A phenylalanine, set among helical leucines and an isoleucine, marks the binding site on this target, an anti-sigma factor antagonist from Chloroflexota. Basic residues and serines border its hydrophobic patch. The binder is a nanobody, numbered sequentially along its chain rather than by an antibody scheme. All structures and changes in binding described here are computed predictions, not measurements.

Target: MEITITTTGVIDQIIITGSIDALTAPQLINTINAHIHDGHPNVIADFSKVEFMSSAGLRAILASVKEARANGGDFRLAAPQPNVEKVLKMSGFHNIVKVFTNVDDALASFESQNNG

Starting nanobody: QVQLVESGGGLVQAGDSLRLSCAASGRTSDIFLMAWFRQAPGKEREFVAAIDWSDGDTYYADSVRGRFTISKDNAKNTVNLRMNSLKSEDTAIYYCAAIEITEDEETGEVFIELYWGQGTQVTVSS

Backbone model:
């Protein structure tokens, strides 16, 4: 699993490549939490290159949402592949984490909050 | 199978508090989350709150955050929803849900099932 981070304004885009499972989820959680605690609580997780996600990945998503919101921001998902998107919908997790078809829509979602 | 029974609904006035309970019975070993959903007349069922069954972490819809509290009682296998500062917009049938997640040991494929209670009516009058 590879993690690449790009910052656009006040938003961190975290690009995840590969599989999120019990072996890889701790690294993902630690990376996201470090960025949130370093003052970057607005996170877009780019899932376009996530090929597989186990139940450990679902828990990592929930933990990241909780941490971002506790620090005044939000954790949002972009571009999940069909297999991951199905899991998010069937689990109801799309009610907890905001999911977008592409990164541009996820970025726009943070811009609308600046008007409120 | 999981069986869920809600209780605690009723008619209250705006600003009042109310507590819902959901008792879970049957096979509960695969429960990942317990949740509350609600459905107002003419609207789709919407998420209200969830609690992670293993570690107790909680999650809330924006419309109820700060007003509602979800909690669990492991000894009684129950989930509670304390609803404070109720508004007329909170009027709905409230459903308890259990979200089960299992994983195929060979393929890693995730299987998800939702179980629903029968619902309890909450009516908030102005």
């Amino acid at each position: 699993m590879e993690i690449t981070i790009t910052t656009t304004g006040v938003i961190d885009q975290i690009i995840i490549t590969g599989s999120i499972d019990a072996l890889t989820a701790p690294q993902l959680i630690n990376t996201i939490n470090a960025h949130i605690h370093d003052g970057h609580p607005n996170v877009i997780a780019d899932f376009s290159k996530v090929e597989f996600m186990s139940s450990a990945g679902l828990r990592a998503i929930l933990a990241s949402v909780k941490e971002a919101r506790a620090n005044g921001g939000d954790f949002r998902l972009a571009a999940p592949q069909p297999n991951v998107e199905k899991v998010l919908k069937m689990s109801g997790f799309h009610n907890i984490v905001k999911v977008f078809t592409n990164v541009d829509d996820a970025l726009a979602s943070f811009e609308s909050q600046n008007n409120g | 199978q999981v069986q869920l029974v809600e209780s605690g609904g009723g008619l209250v006035q705006a600003g009042d508090s109310l507590r819902l309970s959901c008792a879970a019975s049957g096979r509960t070993s695969d429960i990942f989350l317990m949740a509350w959903f609600r459905q107002a007349p003419g609207k789709e069922r919407e998420f209200v709150a969830a609690i992670d069954w293993s570690d107790g972490d909680t999650y809330y819809a924006d419309s109820v955050r700060g007003r509602f509290t979800i909690s669990k009682d492991n000894a009684k296998n129950t989930v509670n929803l304390r609803m404070n500062s109720l508004k007329s917009e909170d009027t709905a049938i409230y459903y308890c849900a259990a979200i089960e997640i299992t994983e195929d040991e060979e393929t890693g494929e995730v299987f998800i099932e939702l179980y629903w209670g029968q619902g309890t009516q909450v009516t908030v009058s102005s």

At the start, the binder's F32 and L33 in CDR1 rest on that phenylalanine, target F93. CDR2 meets target R59, L62, K66 and I96, while CDR3 reaches target S54, S55, L58, V87, M90 and S91. Each variant is compared with the working design, the best one so far.

## Variant 1: I112V and L114K

Together, the CDR3 swaps I112V and L114K are predicted to stabilize the complex. The smaller valine gives up target V87 but keeps M90 and S91, and the lysine lies against target M90, which the leucine only grazed. Either swap could be responsible, and both enter the working design.

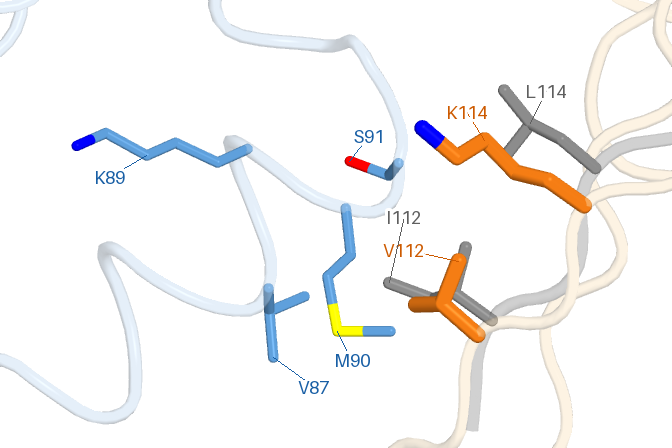
I112V and L114K beside target V87, K89, M90 and S91, with old side chains gray, new ones orange and target residues blue. The close-ups each come from a single predicted structure, whose polar contacts are dashed; the discussion ignores those that don't recur across predictions.

## Variant 2: K114A

K114A is predicted to destabilize the complex. Alanine has no lasting contact with the target, which suggests that lysine's long side chain contributes by reaching target M90. K114 stays.

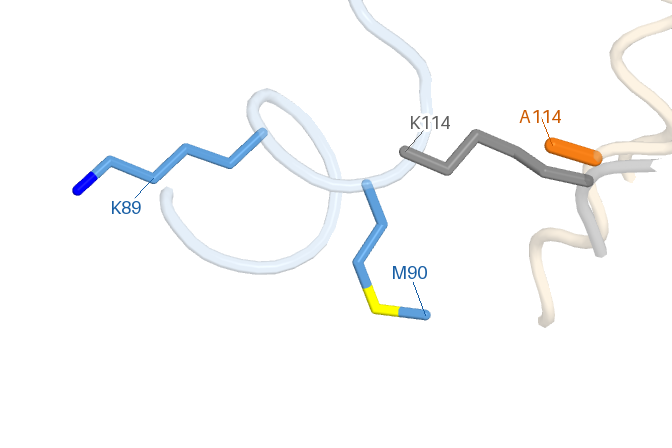
K114A near target K89 and M90.

## Variant 3: E103D

Shortening a CDR3 acid with E103D is predicted to stabilize the complex. Both acids sit against target S55 and hydrogen-bond to its backbone and side chain, so the contacts alone do not explain the gain. Aspartate, being less flexible, may cost less to hold in place. The swap is carried forward.

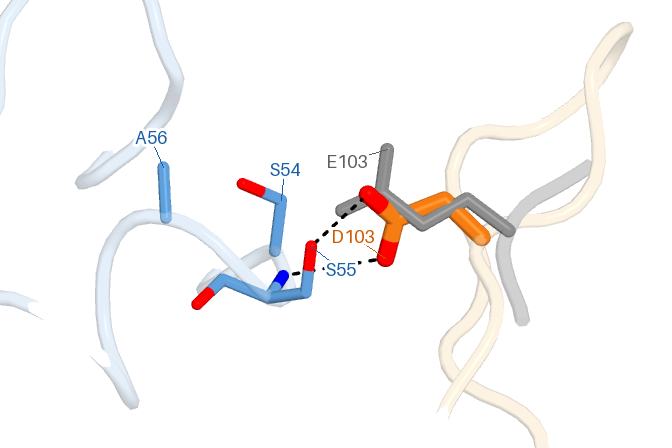
E103D beside target S54, S55 and A56.

## Variant 4: D103V

D103V is predicted to destabilize the complex severely. The variant has no reliable bound structure, but valine's side chain cannot make aspartate's hydrogen bonds to target S55, a likely cause. D103 is retained.

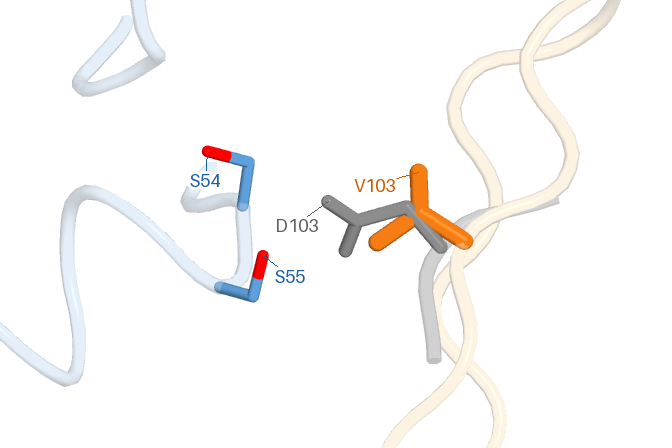
D103V with target S54 and S55.

## Variant 5: D103N and V112Y

Strong destabilization is predicted when D103N is combined with V112Y. The binder cannot be placed with confidence, so its new contacts are unknown. Asparagine removes the charge facing target S55, and tyrosine may crowd target M90 and S91, but the effects cannot be separated. Neither swap is kept.

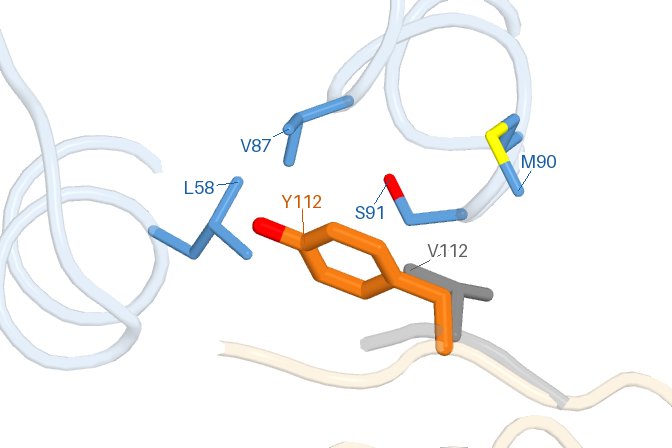
V112Y, with the variant laid onto the earlier design's pose, among target L58, V87, M90 and S91.

## Variant 6: Y59D

In CDR2, Y59D is predicted to destabilize the complex greatly. The tyrosine lies against target L62 and I96. Aspartate keeps I96 and forms a salt bridge with target R69, but loses L62. An ion pair apparently cannot replace a ring covering hydrophobic surface, and the swap is dropped.

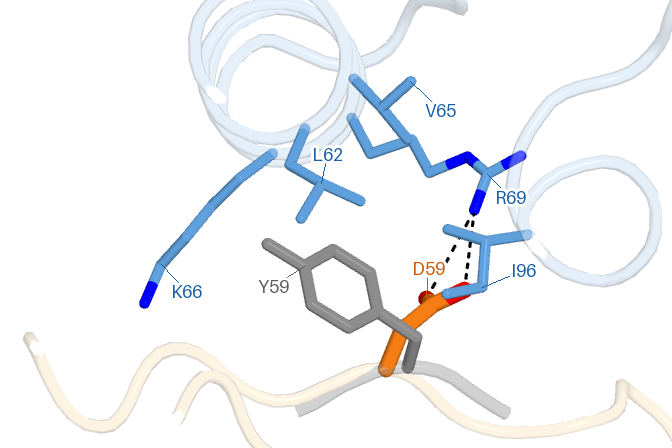
Y59D among target L62, V65, K66, R69 and I96.

## Variant 7: Y59F

Removing the tyrosine hydroxyl with Y59F is predicted to stabilize the complex. The ring keeps target L62 and I96 and adds K66, plausibly because a fully nonpolar ring settles better there.

The neighbors adjust too. Binder F32 gains target L58, binder D52 moves its salt bridge from target R59 to K66, and binder S54 loses its hydrogen bond to target R59. Binder R65 also moves away from the like charge of target R69. F59 joins the working design.

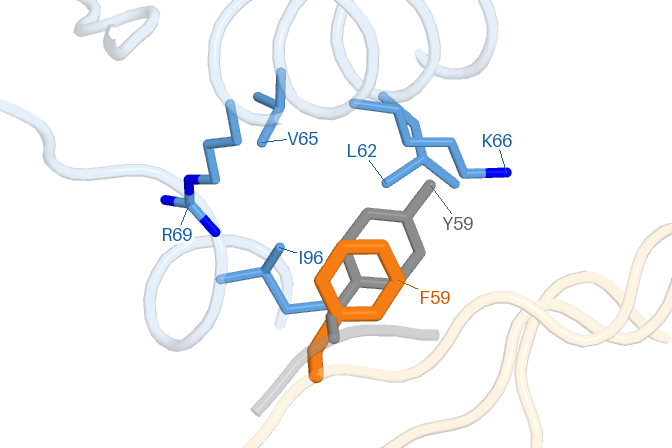
Y59F among target L62, V65, K66, R69 and I96.

## Variant 8: D103E

The reversal D103E is predicted to destabilize the complex. Glutamate preserves the hydrogen bonds to target S55 but no longer nestles against it, and binder D52 and F59 lose target K66. As in variant 3, the shorter acid seems to fit better, and it stays.

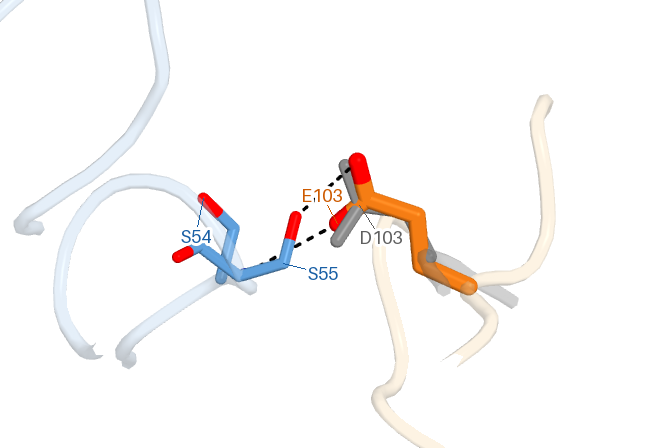
D103E beside target S54 and S55.

## Variant 9: L33V

For L33V in CDR1, the prediction is a less stable complex. In the working design the leucine touches target I96, whereas valine, probably too short, makes no consistent contact. L33 is kept.

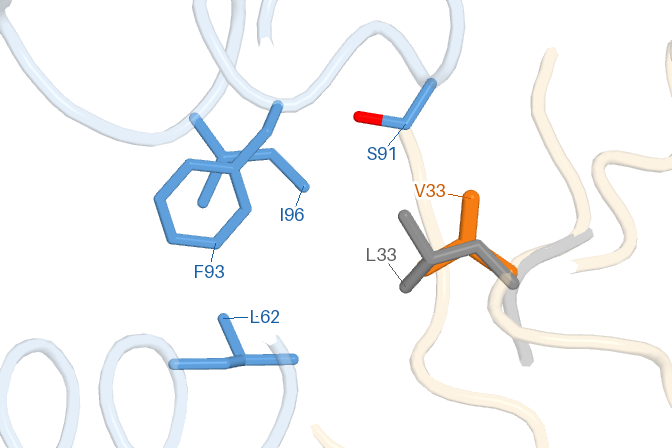
L33V near target L62, S91, F93 and I96.

## Variant 10: L33A and F59Y

Pairing L33A with F59Y is predicted to destabilize the complex. Alanine touches target F93 in place of I96, while tyrosine holds target I96 but loses L62 and K66. Variant 7 already points to a cost for tyrosine, though alanine's share is unknown. Both swaps are discarded.

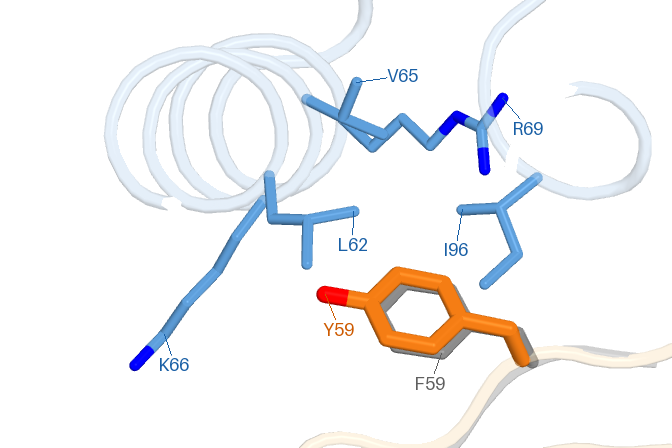
F59Y among target L62, V65, K66, R69 and I96.

## Variant 11: F59T and G108F

F59T and G108F together are predicted to destabilize the complex sharply. Threonine retains target I96 but loses L62 and K66. The new CDR3 phenylalanine leans on target F52, which glycine only brushed. Losing the ring at binder position 59 is a plausible cause, but replacing glycine could also strain the loop. The working design is unchanged.

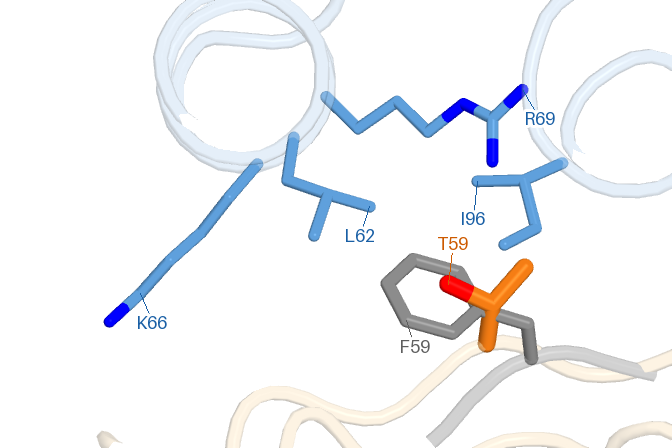
F59T with target L62, K66, R69 and I96.

## Variant 12: F32E

F32E leaves predicted stability about the same. The phenylalanine contacts target L58, R59, L62 and F93, while glutamate keeps only R59 and forms a salt bridge with it. Binder I101 meanwhile gains target F93 and a backbone hydrogen bond to target R59. These additions may offset the lost packing. F32 remains.

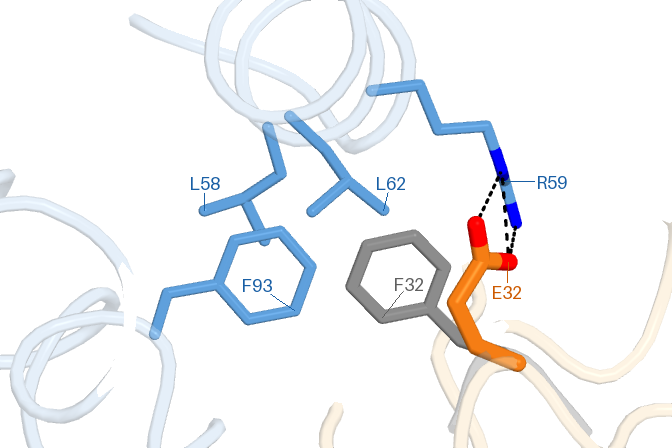
F32E among target L58, R59, L62 and F93.

## Variant 13: D55K

The CDR2 charge reversal D55K is predicted to stabilize the complex. Aspartate's salt bridge to target K66 disappears and lysine finds no regular partner, so the benefit is probably indirect. Binder D52 and D57 also lose their bridges to K66, but binder D52 and S54 return to target R59, and framework F47 gains target I96. This arrangement may suit the loop better. K55 is adopted.

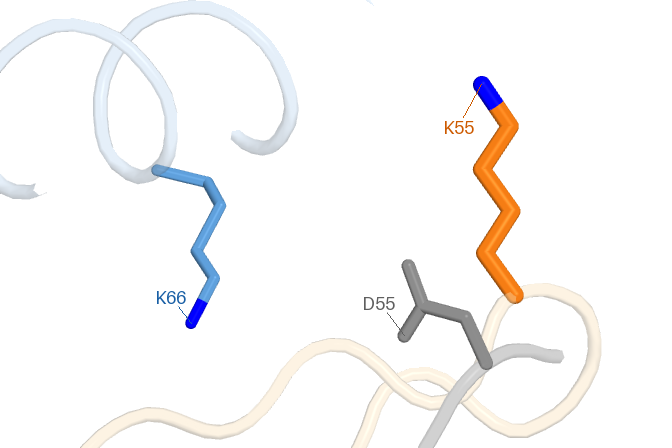
D55K near target K66.

## Variant 14: F59T

On its own, F59T is predicted to destabilize the complex. The ring now spans target L62, V65, K66 and I96, while threonine reaches only L62 and I96. New salt bridges from binder D57 and D62 to target K66 and K98, respectively, apparently fail to compensate. F59 stays.

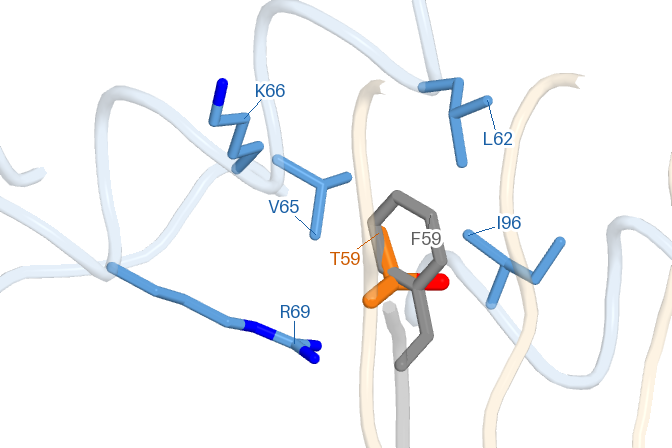
F59T among target L62, V65, K66, R69 and I96.

## Variant 15: T107A

With T107A in CDR3, predicted stability is essentially unchanged. Threonine only skims target F52 and alanine makes no persistent contact, so there seems little to lose. The swap is not taken up.

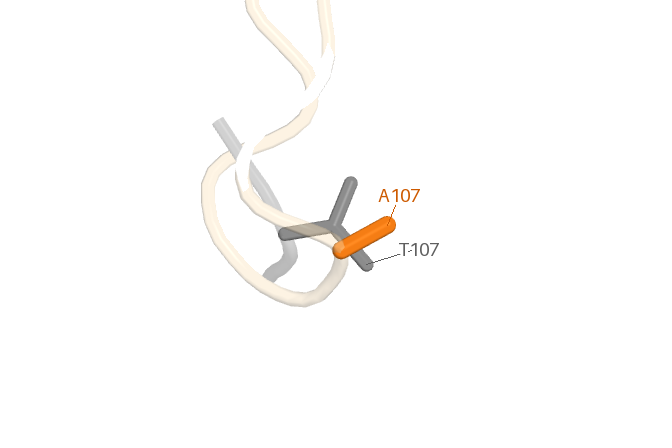
T107A, with no target residue close enough to be drawn.

## Variant 16: D103H

D103H is predicted to destabilize the complex. Histidine loses the hydrogen bonds and close fit to target S55 and finds no substitute. A bulky, mostly neutral ring appears ill suited to a spot that accepts a small carboxylate. D103 is retained.

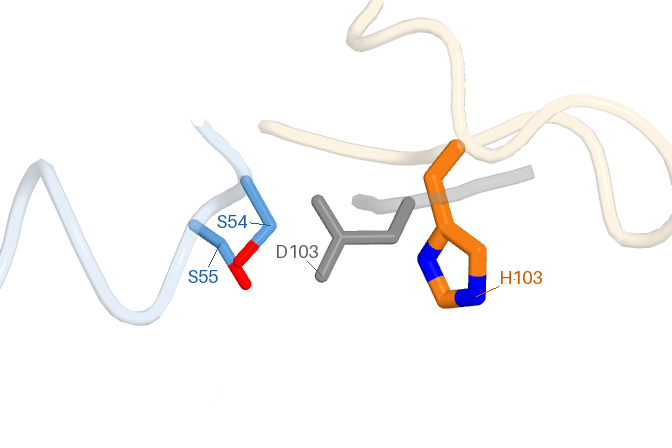
D103H beside target S54 and S55.

## What the target asks of a binder

The best design overall is variant 13, which carries D55K, Y59F, E103D, I112V and L114K. It is predicted to form a far more stable complex than the starting nanobody, with a confidently modelled interface.

Final nanobody: QVQLVESGGGLVQAGDSLRLSCAASGRTSDIFLMAWFRQAPGKEREFVAAIDWSKGDTFYADSVRGRFTISKDNAKNTVNLRMNSLKSEDTAIYYCAAIEITDDEETGEVFVEKYWGQGTQVTVSS

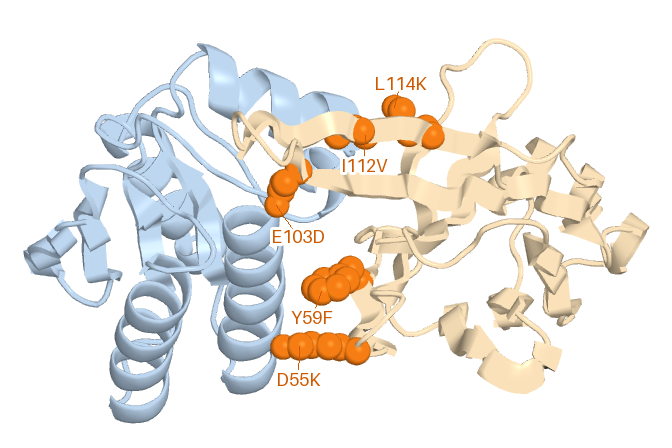
The whole final complex, with the target pale blue, the binder pale orange and side chains that differ from the start as orange spheres.

The predictions favor two anchors on the binder. Position 103 calls for aspartate, hydrogen-bonded to target S55, in preference to glutamate, histidine or valine. Position 59 calls for phenylalanine across target L62, V65, K66 and I96, where tyrosine, threonine and especially aspartate fare worse.

Around these anchors, the predictions favor side chains with enough reach: leucine at binder position 33, by target F93 and I96, and lysine at 114, which finishes hydrogen-bonded to the backbone of target M90. Valine at 112 fits against target M90 and S91, though its separate value is untested. Lysine is preferred to aspartate at binder position 55, while 32 tolerates glutamate and 107 tolerates alanine.

The changes to avoid are shortening binder L33 or K114, replacing the short acid at 103, and giving up the ring at 59. A new salt bridge to the target's basic border does not by itself promise better predicted binding.